Scientist: A tryptophan stands out in this site, near the start of a helix and flanked by acidic residues. It belongs to a DUF721 domain-containing protein from Cyanophyceae, and the binder is an antibody Fv.

Target: MSLDFTVDDLAVLEQYQIERLLSLFADTLPFCCLNHCKNQLTIHCSEPWIVDELLAQIDQLRCAVKVVMGVKKISIRFAQEEIYKTLTTPHPKKRLVKILH

Starting binder: VH: QVQLVQSGAEVKKPGASVKVSCKASGYNFLLLVINWVRQAPGQGLEWIGWIIPVNDKQKYNEKFKGRVTMTRDTSISTAYMELSRLRSDDTAVYYCATELTIGGTEHYYWGQGTLVTVSS VL: DIQMTQSPSSLSASVGDRVTITCKASQNGKGTTAWFQQKPGKAPKALIYSNKYLASGVPSRFSGSGSGTDFTLTISSLQPEDFATYYCQQSYYGRLTFGQGTKLEIK

Backbone model:
């Protein structure tokens, strides 16, 4: 049966996290394959228009990936090429605000 | 290996409805997009619509809007397509299909098809 | 909405011939074209995805090309088993559109 309950729990959690992300980005992510390895979420897009839509909402995507999975890096790929990568760190607007103070 | 297994052939009279099932195995059903495509005898492929099992979202070809309903039962990994007010020109083989992008490579999986015959 | 117009609708060719089938989209939807082969009584089989990449297990005599609105499928040396109907397909914001098909008959 389950000889390593912690490993099974992590696999179930990751499946739920991916399902949650697909629900949050229902016009794009269901047409992608999401792979999580270490601290990176890789999004394999099936079409270039999906890449465009994900990039148009990149700040929302970065936030959701951080909150839902706690992952620090996102790679967006199409046709076996990395099109874009980013960190899920907070928006750099914090630096500008600190400068004004 | 993803497999899509459909329900058996059906014979219907005009005005009736038909509900075709598509059971998925070999992959997490919630991560699929299930397309429905039909092919009348001697004719080409015609997209009917899709359903996204994770949130029950659908999109239909306008030609079928008002007559088609797509549903799913996530507990048995099964998608359904119901076509109502059948006409003789709805006689076709109905397929479910899905596309997966794995490692940058696209994989296509088709059900075996379900023949629906509408005869007066 | 995108319409996919395939040509020719049918053609006859001999074993060893080079065959080209074209597919034209009514507008550039930033989608890619897939090509499918279908033999009588069987479900379609993918040949090409993303305009030019071979699907798994597809012989190298098949190739795809094109971008924008004009796409082609080429069979470099026709074999007896290539007798089939061929379809192009594109996605536009989740909507699938198939070409009307090209029936390839062997002389």
């Amino acid at each position: 049966m389950s000889l390593d309950f912690t490993v099974d729990d992590l696999a179930v959690l990751e499946q739920y996290q991916i399902e949650r992300l697909l629900s949050l980005f229902a016009d794009t992510l269901p047409f992608c394959c999401l792979n999580h390895c270490k601290n990176q979420l890789t999004i394999h897009c099936s079409e270039p228009w999906i890449v465009d839509e994900l990039l148009a909402q990149i700040d929302q995507l970065r936030c959701a990936v951080k909150v839902v999975m706690g992952v620090k890096k996102i790679s967006i790929r199409f046709a076996q090429e990395e099109i874009y990568k980013t960190l899920t760190t907070p928006h750099p607007k914090k630096r500008l605000v600190k400068i004004l103070h | 290996q993803v497999q899509l297994v459909q329900s058996g052939a059906e014979v219907k009279k005009p005005g009736a409805s038909v509900k075709v099932s598509c059971k998925a195995s070999g992959y997490n059903f919630l991560l699929l997009v299930i397309n429905w495509v039909r092919q009348a005898p001697g004719q080409g492929l015609e997209w009917i619509g899709w359903i996204i099992p994770v949130n029950d979202k659908q999109k239909y070809n306008e030609k079928f809007k008002g007559r088609v309903t797509m549903t799913r039962d996530t507990s048995i990994s099964t998608a359904y397509m119901e076509l109502s007010r059948l006409r003789s020109d709805d006689t076709a083989v109905y397929y479910c299909a899905t596309e997966l992008t794995i490692g940058g490579t696209e994989h296509y999986y088709w059900g075996q098809g379900t023949l629906v015959t509408v005869s007066s | 909405d995108i319409q996919m117009t395939q040509s020719p609708s049918s053609l006859s060719a001999s074993v060893g011939d080079r065959v080209t089938i074209t597919c034209k989209a009514s507008q550039n939807g930033k989608g890619t074209t897939a090509w499918f082969q279908q033999k009588p009584g069987k479900a379609p089989k993918a040949l090409i995805y993303s305009n030019k990449y071979l699907a798994s297990g597809v012989p190298s005599r098949f190739s795809g090309s094109g971008s924008g609105t004009d796409f082609t499928l080429t069979i470099s040396s026709l074999q007896p088993e290539d007798f089939a109907t061929y379809y192009c397909q594109q996605s536009y914001y989740g909507r699938l559109t198939f070409g009307q098909g090209t029936k390839l008959e062997i002389k």

Colleague: The structures and binding outcomes we discuss all come from computation, not measurement. Numbering runs sequentially along each chain. Binder residues carry HC or LC, for heavy or light chain, and unlabelled residues, such as that tryptophan, W49, are the target's. Each mutant is compared with the best design so far, the reference.

Scientist: What does HC L30I + LC Y53K do?

Colleague: Predicted binding is far weaker. In the reference, HC L30 rests against E19 and LC Y53 against A79. The mutant has no reliably modelled pose, so its contacts can't tell us which change is responsible.

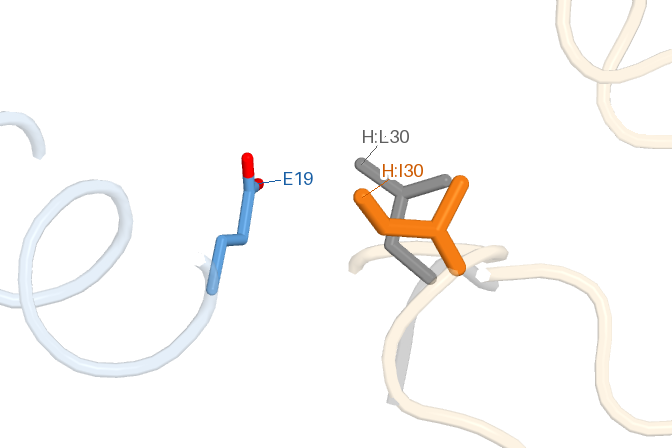
HC L30I beside target E19, with the old side chain gray, the new one orange and the target blue. These views use one predicted model apiece and draw its polar contacts as dashes; the text follows the consensus of the predictions, so the two can differ.

Scientist: And LC S91N, in CDR-L3?

Colleague: That is expected to help, and it becomes the reference. The serine only grazes E47 and W49. Asparagine packs against E47 and makes a hydrogen bond with W49 involving the backbone. Its longer, polar side chain seems to bridge a gap that serine leaves, outweighing the lost contact between LC Y93 and E53.

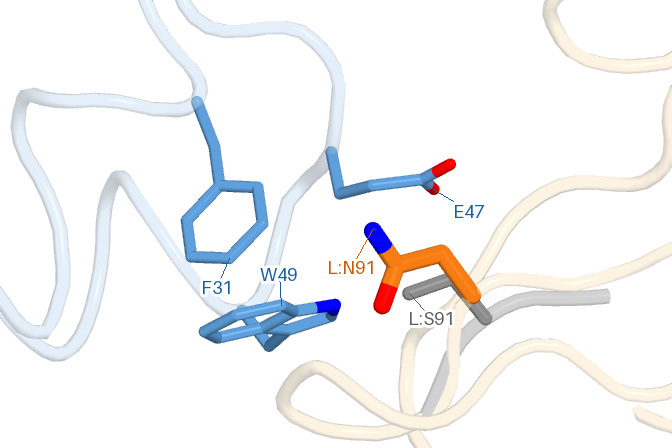
LC S91N with target F31, E47 and W49.

Scientist: What about LC N91A + Y93W from there?

Colleague: The pair is expected to hurt badly. Alanine still touches E47 but lacks the hydrogen bond to W49, and the backbone bond between LC K30 and W49 also goes. The new tryptophan lies against W49, as the tyrosine did. I suspect the missing bonds, though the changes aren't separated here.

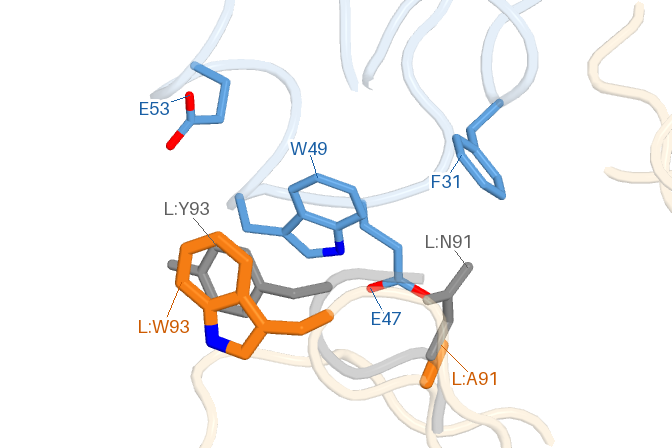
LC N91A + Y93W with target F31, E47, W49 and E53.

Scientist: Suppose we just remove a hydroxyl, with LC Y53F?

Colleague: Predicted binding is about the same, so the tyrosine stays. Phenylalanine keeps the packing on loop residue A79 and adds Q80. The hydroxyl appears dispensable at this CDR-L2 position.

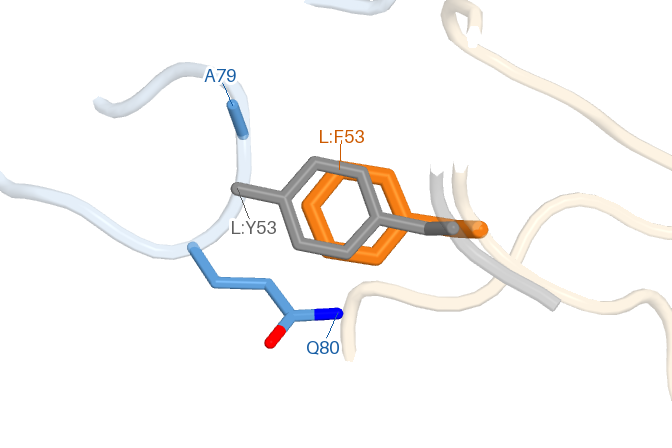
LC Y53F with target A79 and Q80.

Scientist: How does HC L31N fare, in CDR-H1?

Colleague: It is expected to make little difference, and the reference stands. Leucine covers I18, E19 and L22 on a target helix. Asparagine exchanges that packing for a hydrogen bond to Q15, while HC N28 loses its bond to E19. The gain and losses seem to cancel.

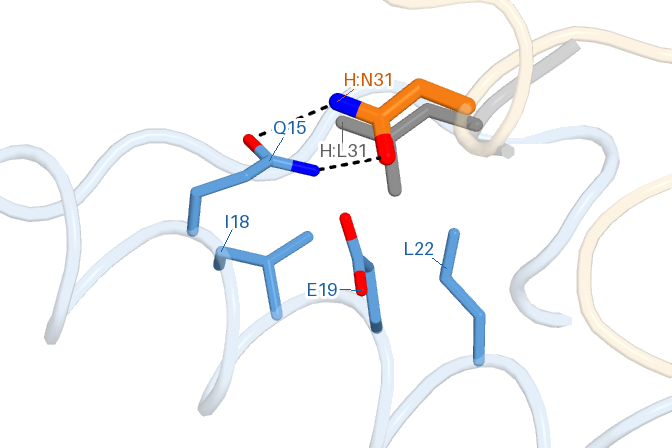
HC L31N with target Q15, I18, E19 and L22.

Scientist: And LC Y49Q + S50L?

Colleague: This mutant has weaker predicted binding. LC Y49, a framework residue, hydrogen-bonds to Q80, whereas glutamine finds no stable partner. Leucine packs on F78, which the serine only brushed along with S46, but LC Y53 comes off A79. The added hydrophobic contact apparently can't make up for a looser hold on that loop.

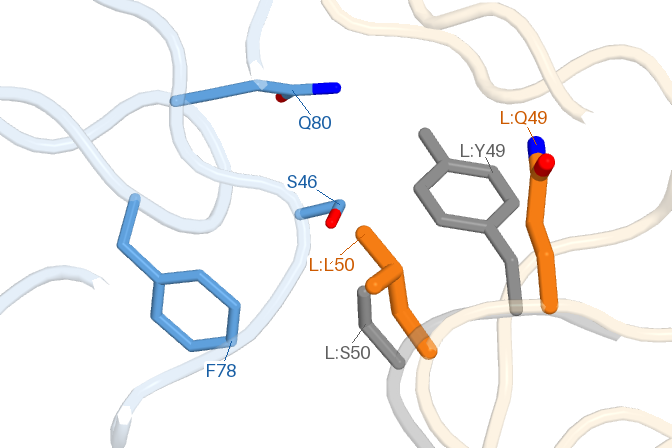
LC Y49Q + S50L with target S46, F78 and Q80.

Scientist: What happens with HC N28P + L31N?

Colleague: Predicted binding is stronger, and both changes enter the reference. Proline keeps the packing on Q15 while giving up the bond to E19. HC N31 bonds to Q15 and now also packs on L22, retaining part of the leucine's footprint. LC K30 loses its backbone bond to W49, and LC T32 leaves F78. Since HC L31N alone is neutral, proline seems to make the difference in this pairing, perhaps by stiffening the loop.

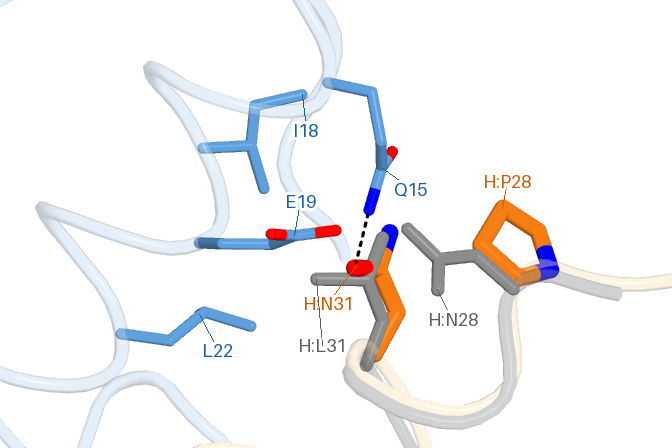
HC N28P + L31N with target Q15, I18, E19 and L22.

Scientist: Now LC N91V?

Colleague: It is expected to hurt a great deal. Valine still packs on E47, but the hydrogen bond to W49 disappears. Farther off, HC V54 leaves E19, HC G104 loses its backbone bond to H44 and HC E106 leaves S46, despite new packing on F31, F78 and Q80. Serine, alanine and valine all lack asparagine's bond to W49, which suggests that it helps seat the whole binder.

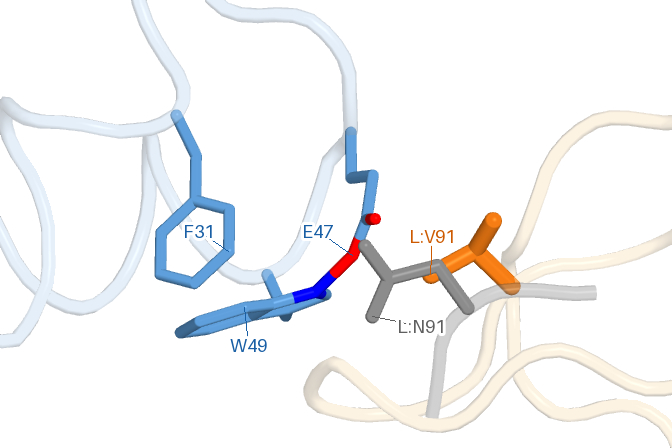
LC N91V with target F31, E47 and W49.

Scientist: What do you make of HC K57Y + T101N?

Colleague: Together they weaken predicted binding. Tyrosine replaces the lysine's salt bridge to D27 with packing on A26. In CDR-H3, asparagine keeps the threonine's contact with H44 and adds a hydrogen bond, but HC G104 loses its own bond to that histidine. Removing the charge pair is a plausible cost, though either change could be responsible.

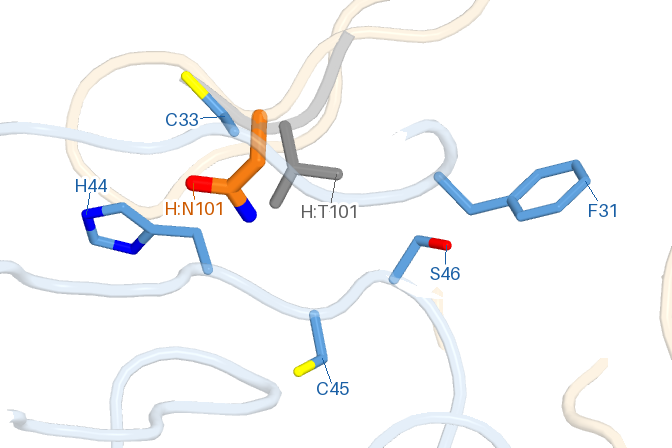
HC T101N with target F31, C33, H44, C45 and S46.

Scientist: Does LC Y53F behave differently on the present reference?

Colleague: No, predicted binding again holds level, and we keep tyrosine. The ring touches Q80 as well as A79, HC I52 gains F31 and LC T32 gains F78. The HC G104 bond to H44 goes here too, so losing it need not mean a weaker prediction.

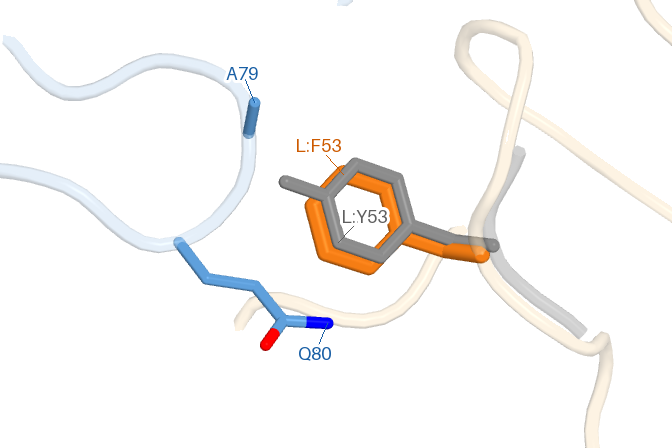
LC Y53F on the updated reference, with target A79 and Q80.

Scientist: How about HC P28H + LC G94F?

Colleague: Predicted binding comes out much weaker. Histidine packs on Q15 as proline does. The glycine hardly reaches W49, while phenylalanine contacts D27, F31 and W49. Packing also grows elsewhere, although the HC G104 bond goes, so the contacts don't explain a drop this large. Loop shape might, since both proline and glycine have unusual backbone preferences.

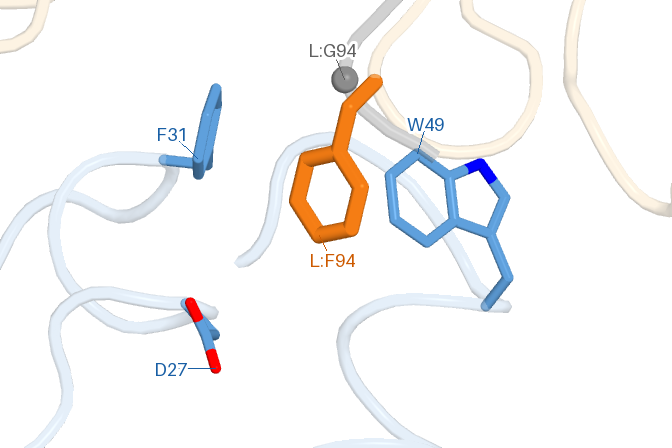
LC G94F with target D27, F31 and W49.

Scientist: And LC Y93K?

Colleague: It is expected neither to help nor to hurt, so it isn't kept. Lysine lies against W49 in place of the tyrosine, presumably using its long carbon chain. An aromatic ring seems optional here, and the charge finds no salt bridge with nearby E53.

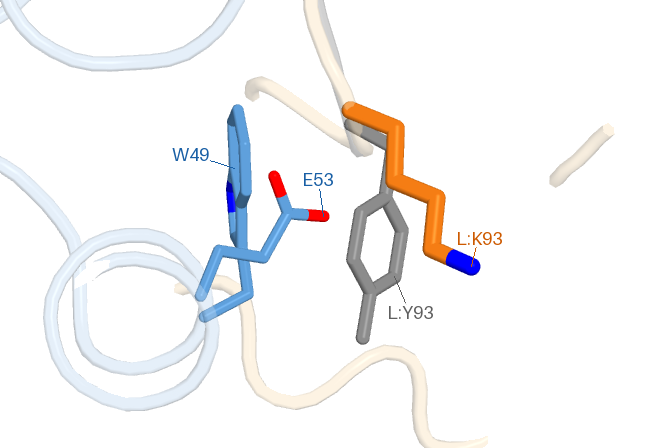
LC Y93K with target W49 and E53.

Scientist: What comes of HC V33P + LC Y49T?

Colleague: That combination is expected to hurt. Proline preserves the valine's packing on P30 and F31, but the short threonine loses the tyrosine's bond to Q80. HC P28 and HC L30 come away from Q15 and E19, and the HC G104 bond goes, against gains at A26 and W49. Both mutants lacking LC Y49 have weaker predictions, which hints that its reach matters, but each carries another change.

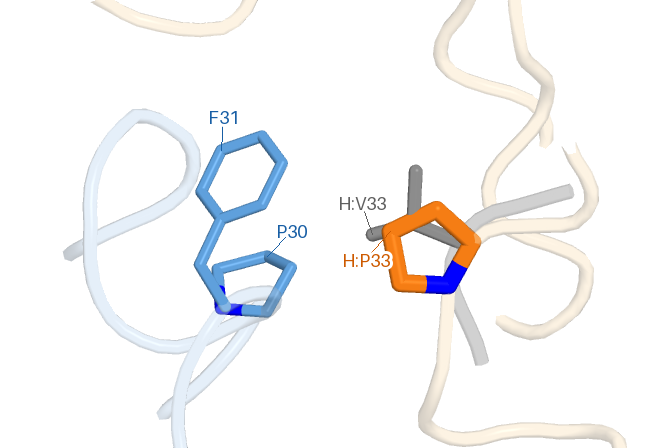
HC V33P with target P30 and F31.

Scientist: Take HC P28N + LC K30Y.

Colleague: Weaker binding is predicted. The restored asparagine only skims Q15 and E19, and HC N31 slips off L22, consistent with proline positioning that loop. Meanwhile, tyrosine gives up the lysine's salt bridge to D52 and makes only glancing contact with P48 and W49. Either loss could contribute.

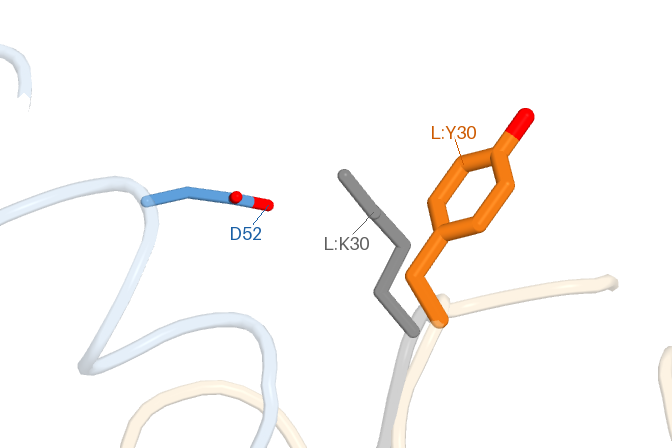
LC K30Y with target D52.

Scientist: And LC K30G + Y93K?

Colleague: Predicted binding is essentially unchanged, and the reference stays. Glycine also drops the D52 salt bridge and scarcely meets P48 and W49, while LC K93 takes over the packing on W49. The bridge therefore looks dispensable, at least in this pairing. That shifts suspicion in the previous mutant toward the lost proline or the tyrosine's bulk.

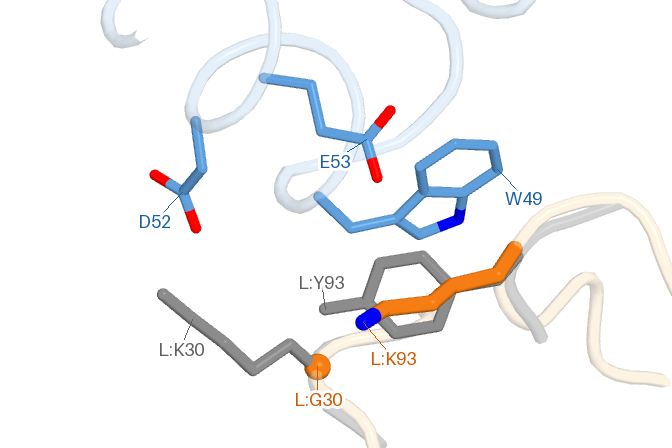
LC K30G + Y93K with target W49, D52 and E53.

Scientist: What does a larger side chain do in CDR-H2, with HC I52F?

Colleague: It is expected to hurt. Isoleucine packs on P30, and phenylalanine reaches L22 as well. But HC V54 loses L22 and the HC G104 bond goes, even as the light chain gains contact with W49 and F78. The ring may be displacing a neighbour in a patch that is already well filled.

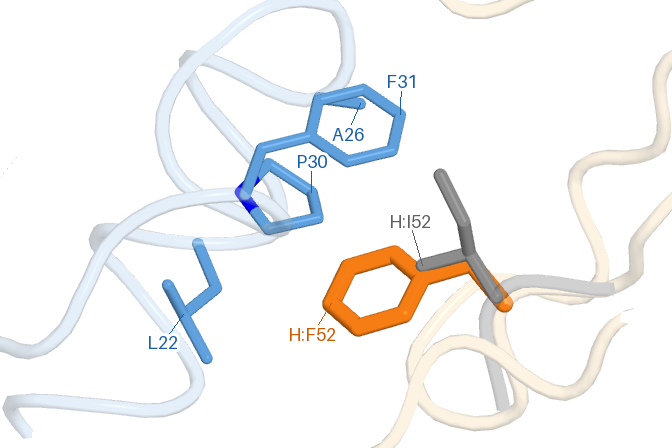
HC I52F with target L22, A26, P30 and F31.

Scientist: And LC T32F, in CDR-L1?

Colleague: The prediction is for weaker binding. Threonine hydrogen-bonds to E47, with both side-chain and backbone bonding, and packs on P48. Phenylalanine keeps P48 and adds F78, but the E47 bonds vanish, as do the LC K30 salt bridge and the HC G104 bond. New contacts at F31, A79 and Q80 don't compensate. The glutamate probably favors a small hydrogen-bonding partner over a nonpolar ring.

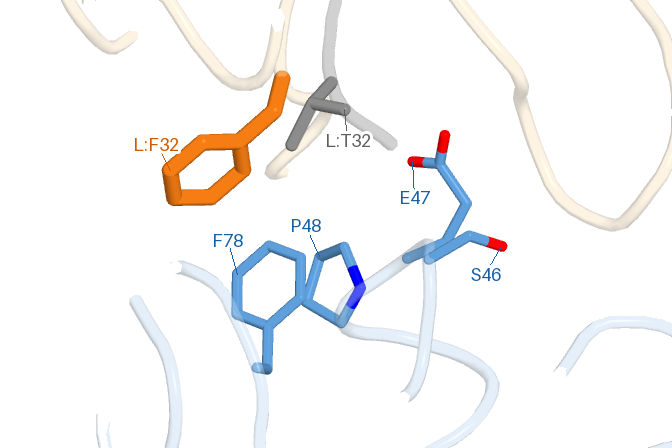
LC T32F with target S46, E47, P48 and F78.

Scientist: Which design comes out best overall?

Colleague: The one carrying HC N28P + L31N and LC S91N. Its predicted binding is far stronger than the starting binder's, and its interface is modelled with confidence.

Final binder: VH: QVQLVQSGAEVKKPGASVKVSCKASGYPFLNLVINWVRQAPGQGLEWIGWIIPVNDKQKYNEKFKGRVTMTRDTSISTAYMELSRLRSDDTAVYYCATELTIGGTEHYYWGQGTLVTVSS VL: DIQMTQSPSSLSASVGDRVTITCKASQNGKGTTAWFQQKPGKAPKALIYSNKYLASGVPSRFSGSGSGTDFTLTISSLQPEDFATYYCQQNYYGRLTFGQGTKLEIK

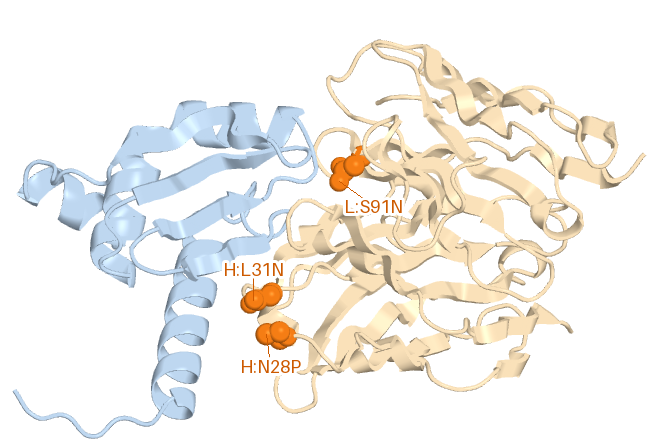
The whole final complex, with the target pale blue, the binder pale orange and the side chains that differ from the start as orange spheres.

Scientist: So what does this target want from a binder?

Colleague: Around E47 and W49, the predictions favor compact polar side chains that make hydrogen bonds: asparagine at LC 91 and threonine at LC 32. Against the helix bearing Q15 and L22, they favor proline at HC 28 paired with asparagine at HC 31. The hydrophobic patch of L22, P30 and F31 is covered by HC V33, HC W50, HC I52 and HC V54, with isoleucine preferred to a ring at HC 52.

On less direct evidence, they favor keeping HC K57 opposite D27, LC Y49 reaching Q80 and glycine at LC 94. There is more freedom at LC 53, which takes tyrosine or phenylalanine, and at LC 93, which takes tyrosine or lysine. Above all, the predictions argue against trading the hydrogen bonds at E47 and W49 for nonpolar packing, or adding bulk simply to touch more of the target.